The binder covers a patch of its target, a TusE/DsrC/DsvC family sulfur relay protein from Pseudomonadota, where a largely nonpolar loop is bordered by helices bearing arginines, a glutamate and a tyrosine. The binder is a 71-residue miniprotein that meets this surface with two helices.

Target sequence: MNIALITQPAAGDISDWFDADGFFAEPPLWERQVAVRIALEEGIPVLTPKHWEVIDHVRSHYFALGSLPVMRLICRATGLDRHKAHKLFSSGKILWRVAGLPNPGGEAAAYMN

Starting binder sequence: SKEEQKEEDIKDLKFMLRLHKKTLRKLAAEIAEAKRSGSSEEEVIRLQEHYARVAKVYLDTQADLKQVEAQ

A model of the two together, with the target as the first chain:
Amino acid sequence: MNIALITQPAAGDISDWFDADGFFAEPPLWERQVAVRIALEEGIPVLTPKHWEVIDHVRSHYFALGSLPVMRLICRATGLDRHKAHKLFSSGKILWRVAGLPNPGGEAAAYMN
Amino acid sequence: SKEEQKEEDIKDLKFMLRLHKKTLRKLAAEIAEAKRSGSSEEEVIRLQEHYARVAKVYLDTQADLKQVEAQ
């Protein structure tokens, strides 16, 4: 059975893909449609191209280094200032969740708030 | 304000330095353990390459912080 056919986010319940703290726990199952569903839950009804640019940067940084890029790096990479970045994602936790990244641990989670 | 942005940038960069220093210490310990326990050469190289990536970012972050503090 093709995993992509049975894991369509729009057709199913994905709650089991998240840990108790609400972070995504099934890295092979992440796809952009999962980001759309998490974004809707967090009050972001549309992921614009700039949203995707930020998401892509955060994911790339994580898979290279294992950590969240701080807001200064995100702004530098995307051309956003902090106010515009905050309008796209109101907290680091929301961004990390939408990017579908695993539980970052207590210190990083506290920084994200 | 411009001063508030500078202060936030400094806080961000100092946080990154603390986080990456901690990661470098952890990776150094993992490399030593992998060698002691006889892990494959491929696993040791993977850990060493990860260490190198974090070390480069650590140095770049130090330089960035110095530049921001000088503004």

In the starting model, binder helix 1 runs past target residues R82, R72, V70, Y111 and E107, while helix 2 reaches target A64, L65, R72 and R76. Each round makes a substitution in the best design so far and compares the variant with that design. All structures and effects on binding are computed, and experiments would be needed to confirm them.

In round 1, E8→L in helix 1 is predicted to improve binding. The glutamate rests against target R82 without forming a salt bridge, and leucine lies against the same residue, perhaps suiting the nonpolar stem of the arginine better. Elsewhere, the backbone of binder K11 and D12 gains hydrogen bonds to target Y111, and binder V54 meets target L65. The substitution is carried forward.

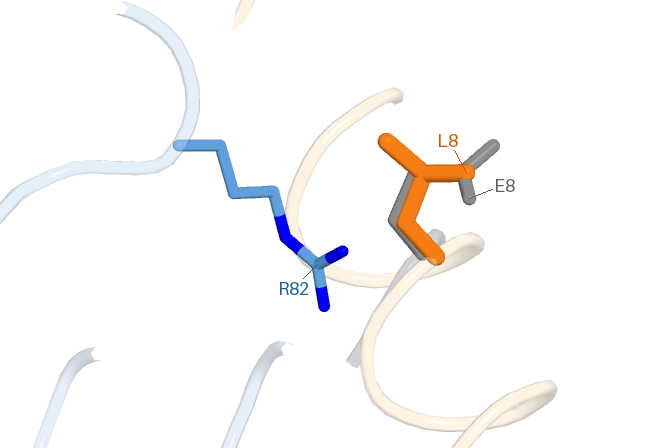
E8→L beside target R82, with the old side chain in gray, the new one in orange and the target in blue. Dashes in these pictures mark polar contacts in a single prediction; some don't hold up in repeat predictions, and the text doesn't count them.

In round 2, D12→G in helix 1 is predicted to be severely damaging. The aspartate forms a salt bridge with target R82, hydrogen bonds to target Y111 and the backbone of target M71 and R72, and sits against target V70 and R72. Glycine has no side chain to sustain this network, which probably explains why the variant cannot be placed reliably on the target. D12 stays.

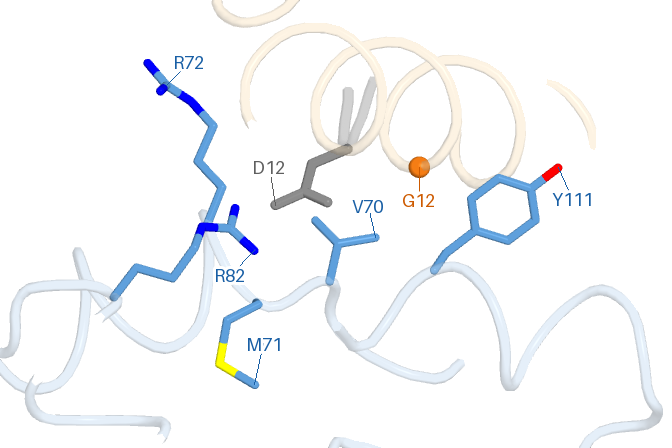
D12→G with target V70, M71, R72, R82 and Y111.

Round 3 introduces R53→M in helix 2, and the modelled interaction gets weaker. Arginine donates a hydrogen bond to the backbone of target A64, whereas methionine leans on target L65. Binder V54 also loses contact with that leucine, and the binder's backbone hydrogen bonds to target Y111 disappear. Nonpolar contact seems a poor exchange for the arginine's polar link, and R53 is retained.

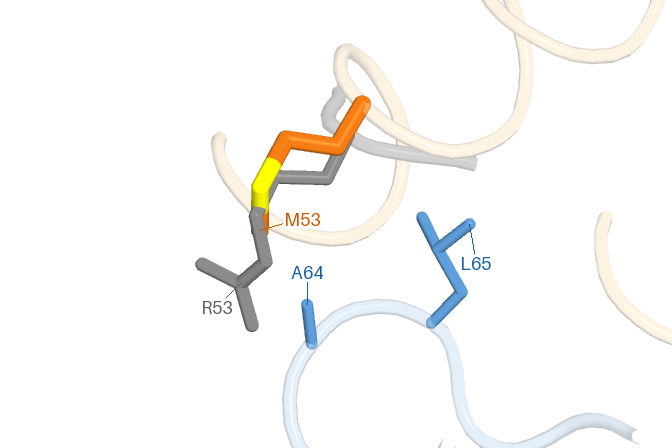
R53→M with target A64 and L65.

In round 4, Q5→E near the start of helix 1 is predicted to be tolerated, with no clear gain. Glutamine touches and hydrogen bonds to target R82, and glutamate replaces this with a salt bridge, apparently an even trade. The binder's backbone hydrogen bonds to target Y111 vanish here too, suggesting that they matter little by themselves. The design keeps Q5.

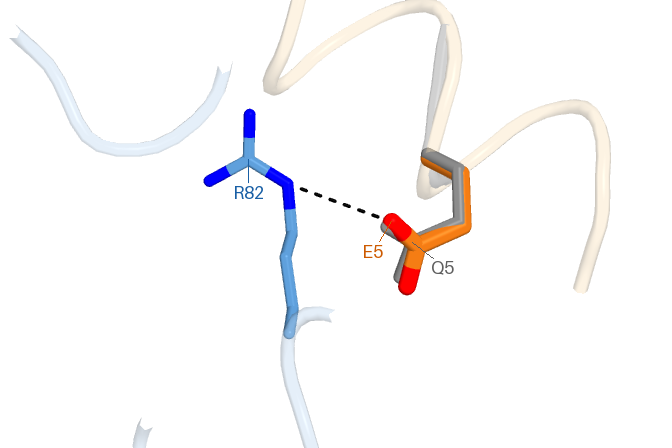
Q5→E next to target R82.

Round 5 tests D64→E in helix 2, which is predicted to impair binding. Both acids form salt bridges with target R72 and R76. The longer glutamate may pay more to hold its charge in place, but the contacts do not settle the cause: the only loss, the backbone bonding to target Y111, is tolerated in round 4. D64 remains.

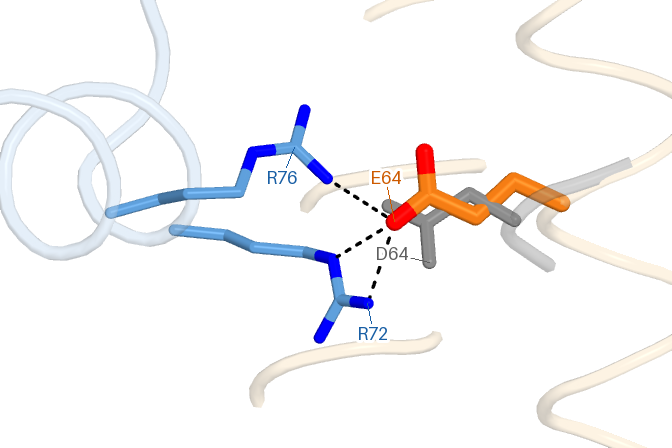
D64→E with target R72 and R76.

In round 6, V68→L near the end of helix 2 leaves predicted binding about the same. Either side chain only grazes target R72, so the extra bulk appears to find little use. Binder F15 loses contact with target A108, and the backbone bonds to target Y111 lapse, without evident cost. The substitution is not adopted.

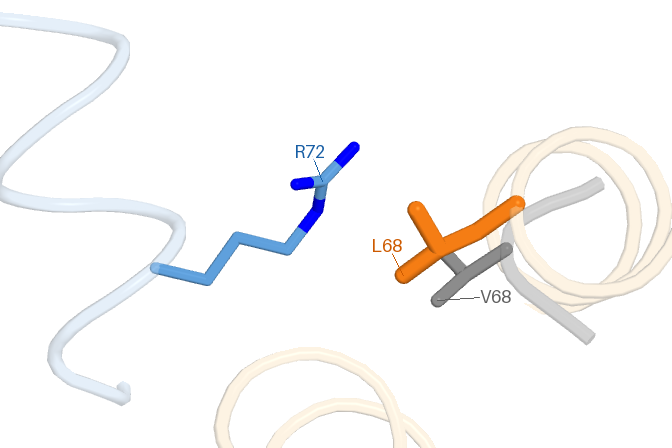
V68→L near target R72.

In round 7, K11→Y in helix 1 is predicted to be neutral. Tyrosine lies against target Y111, as lysine does. The backbone hydrogen bonds from binder K11 and D12 to that residue are lost, while D12 settles against it. An aromatic ring seems to offer nothing beyond the lysine chain here, and K11 is kept.

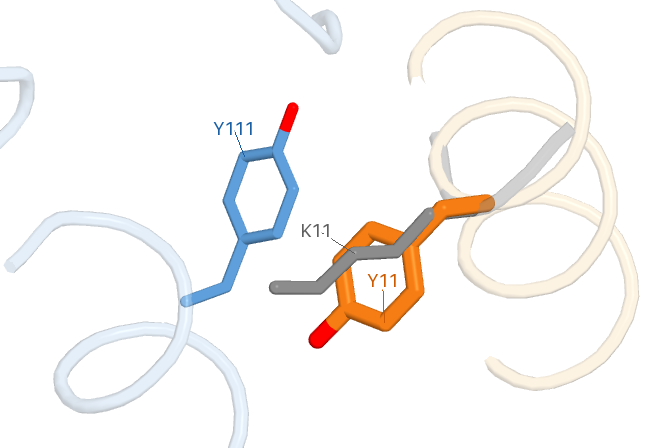
K11→Y beside target Y111.

Round 8 makes D12→R in helix 1, and the modelled interaction gets far weaker. The substitution puts a long, positive side chain where the aspartate pairs with target R82 and accepts hydrogen bonds from the target backbone. Repulsion and crowding are both plausible, although no dependable model of the complex emerges to show them. The variant is set aside.

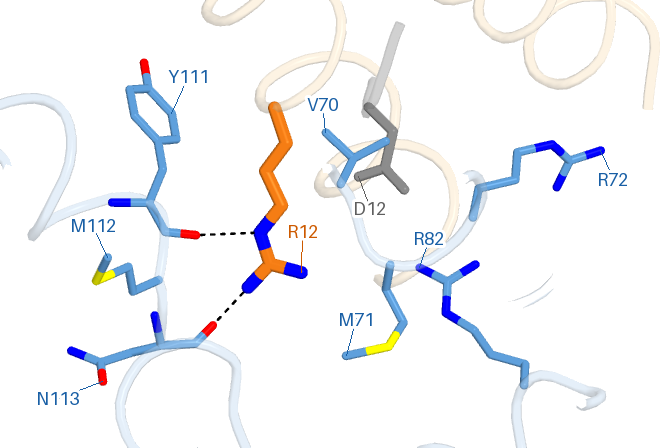
D12→R with target V70, M71, R72, R82, Y111, M112 and N113.

In round 9, F15→K in helix 1 is predicted to be damaging. The phenyl ring touches target L68, E107, A108 and Y111, and lysine keeps only the contact with Y111. Binder D12 also loses its side-chain hydrogen bond to that tyrosine, and the backbone bonds go with it. A charged group probably suits this partly nonpolar surface poorly, and the lysine makes no salt bridge with target E107 in return. It is not carried forward.

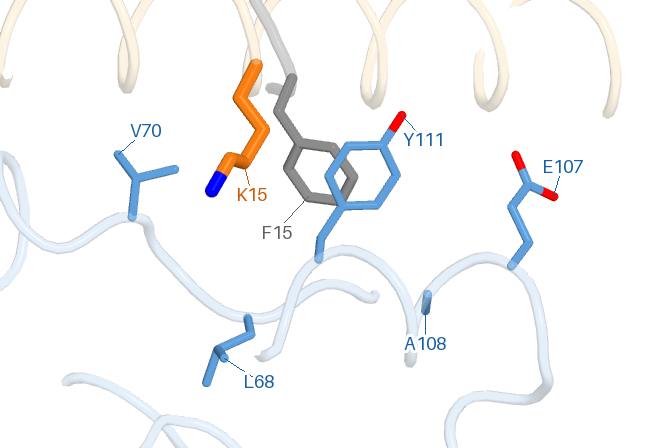
F15→K with target L68, V70, E107, A108 and Y111.

Round 10 brings V57→A in helix 2, which is predicted to be advantageous. Alanine contacts target L65 just as valine does, while binder F15 parts from target A108 and binder L19 from target S67. Alanine favors helices more than the β-branched valine and may fit more easily against the target, though the contacts alone do not explain the gain. A57 joins L8 in the best design so far.

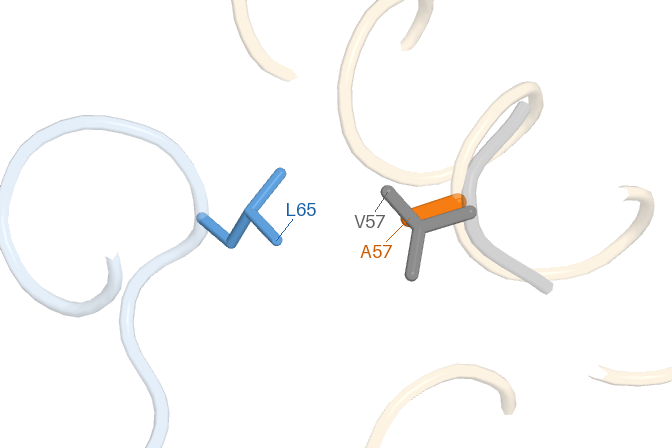
V57→A beside target L65.

In round 11, V54→L in helix 2 makes the modelled interaction weaker. Both residues meet target L65, but with leucine present, binder K11 no longer rests on target Y111 and the backbone bonds to that tyrosine are lost. The larger side chain may nudge the binder into a less favorable position. V54 stays.

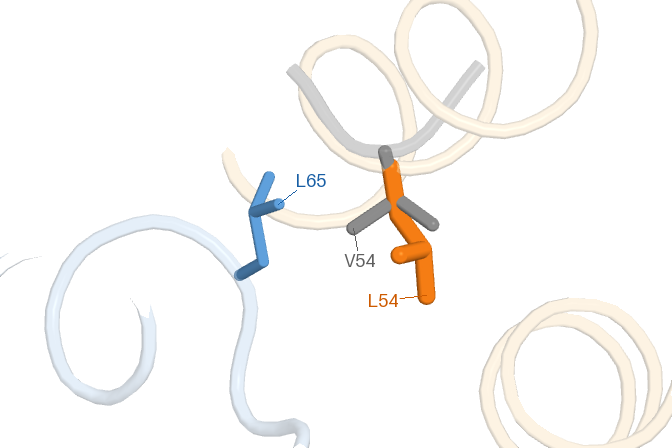
V54→L beside target L65.

In round 12, F15→L in helix 1 makes the modelled interaction stronger. In the best design so far, the ring touches target E107 and Y111; leucine keeps these contacts and also reaches target V70. Binder D12 now lies against target Y111 and binder M16 against target H61, although the K11 contact and the backbone bonds to the tyrosine are lost. Taken with round 9, this suggests a nonpolar site that a compact side chain fits well. L15 is carried forward with L8 and A57.

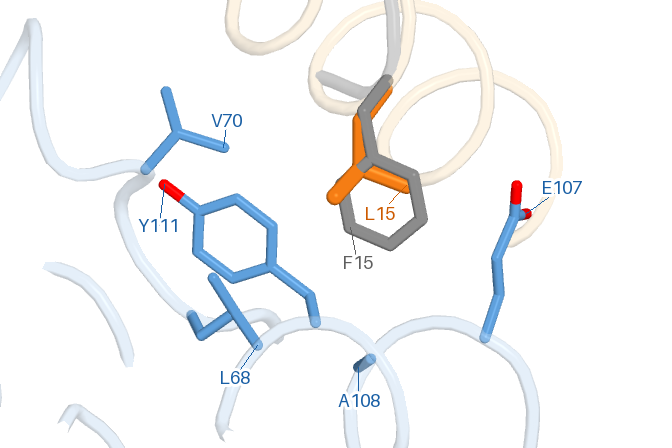
F15→L with target L68, V70, E107, A108 and Y111.

Round 13 tests D12→M in helix 1, which is predicted to impair binding greatly. The aspartate's salt bridge and hydrogen bonds give way to methionine contacts with target L68, P69, V70, A108, Y111 and M112, and the binder moves on the surface. Binder D9 and L13 no longer rest against target R72, and binder L8 leaves target R82 for target Y111 and N113, while binder Q5 settles against R82. The new packing apparently cannot replace the polar network, so D12 is retained.

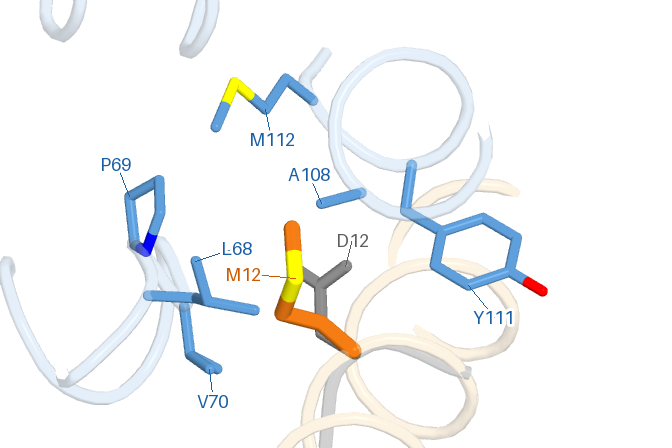
D12→M, with the old binder laid onto the new pose, among target L68, P69, V70, A108, Y111 and M112.

In round 14, V68→Q in helix 2 leaves the modelled interaction essentially unchanged. Glutamine makes fuller contact with target R72 than valine does, and binder H50 gains a hydrogen bond to the backbone of target L65. As in round 6, the position behaves like an edge of the interface, where added contact counts for little. V68 remains.

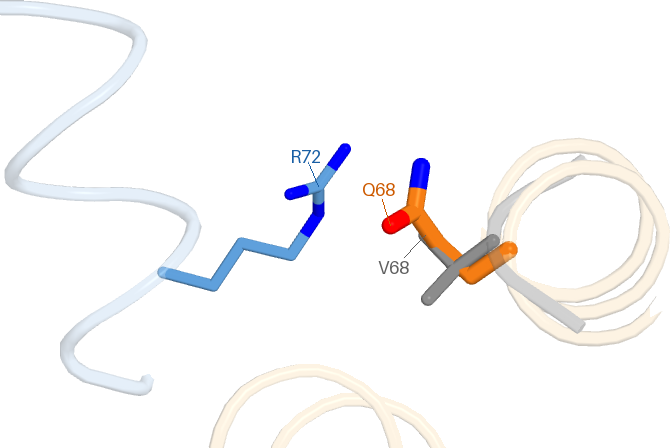
V68→Q near target R72.

In round 15, D12→I in helix 1 is predicted to be highly damaging. Isoleucine can neither pair with target R82 nor offer side-chain hydrogen bonds to target Y111 and the backbone of target M71 and R72. The position of this variant on the target is too uncertain to describe new contacts, but the missing carboxylate is again the likely cause. The aspartate is kept.

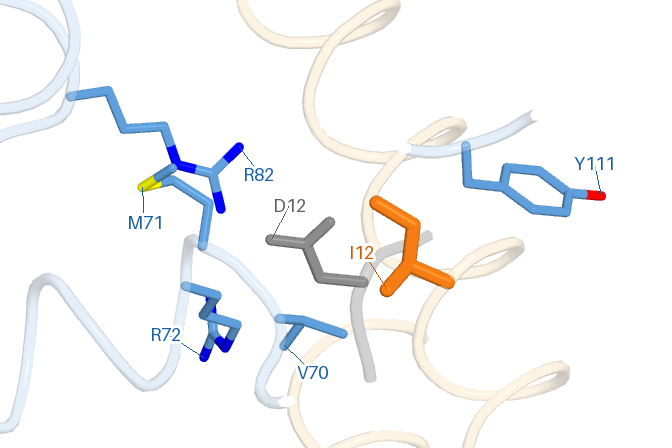
D12→I with target V70, M71, R72, R82 and Y111.

Round 16 introduces L19→Y in helix 1, which is predicted to impair binding. Leucine lies against target L68, whereas tyrosine reaches target S67 and Y111. Binder K22 gains a salt bridge with target E107, but binder D12 loses its hold on target Y111 and its hydrogen bond to the backbone of target M71. The bulky ring seems to disturb the aspartate's network by more than the new contacts repay. L19 stays.

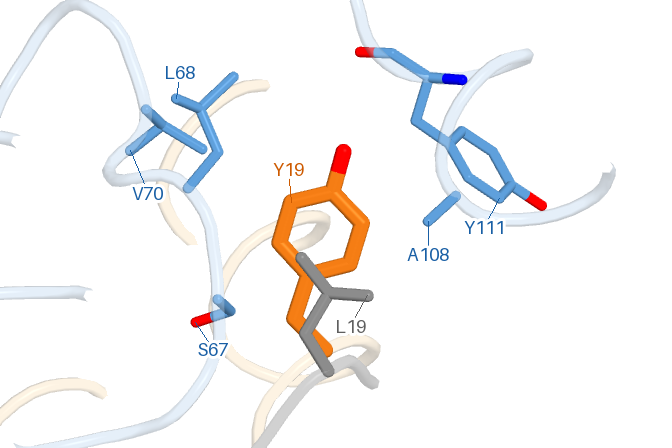
L19→Y with target S67, L68, V70, A108 and Y111.

In round 17, M16→Q in helix 1 is predicted to be tolerated, without clear benefit. Methionine touches target H61, P69, V70 and L73. Glutamine keeps the V70 and L73 contacts and hydrogen bonds to the backbone of target L68 and V70, while binder H20 meets target L65. These gains appear to balance the lost packing, and M16 is retained.

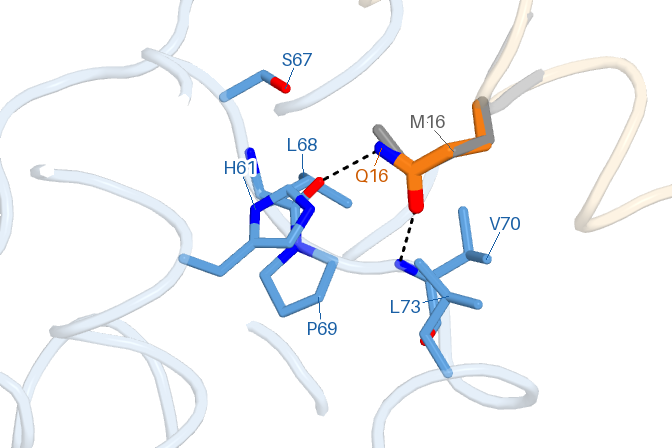
M16→Q with target H61, S67, L68, P69, V70 and L73.

The best design overall is the variant from round 12, which carries E8→L + F15→L + V57→A and is predicted to bind far better than the starting design. Its interface is modelled with confidence.

Final binder sequence: SKEEQKELDIKDLKLMLRLHKKTLRKLAAEIAEAKRSGSSEEEVIRLQEHYARVAKAYLDTQADLKQVEAQ

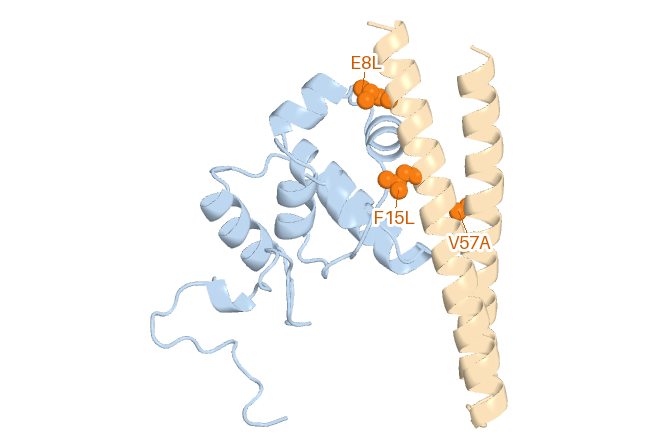
The whole final complex, with the target in pale blue, the binder in pale orange and the side chains of E8→L + F15→L + V57→A as orange spheres.

Against this target, the predictions favor above all an aspartate at binder position 12, where it engages target R82, Y111 and the backbone of M71 and R72. Glycine, arginine, methionine and isoleucine are all predicted to be severely damaging there. Further salt bridges join binder D9 to target R72 and R82, and binder R18 to target E107, although neither position is varied. Binder position 64 pairs with target R72 and R76 and fares better as aspartate than glutamate, while position 53 fares better as an arginine bonded to the target backbone than as methionine.

Around these polar contacts, the predictions favor nonpolar binder side chains of modest size: leucine at 8 against target R82, leucine at 15 against target V70 and Y111, leucine at 19 against the target loop, and valine at 54 with alanine at 57 against target L65. Binder positions 5, 11, 16 and 68 accept the alternatives tried without clear gain. The changes to avoid, according to the models, are extra bulk at 19, 54 or 57, a lysine at 15 and, most of all, loss of the aspartate at 12.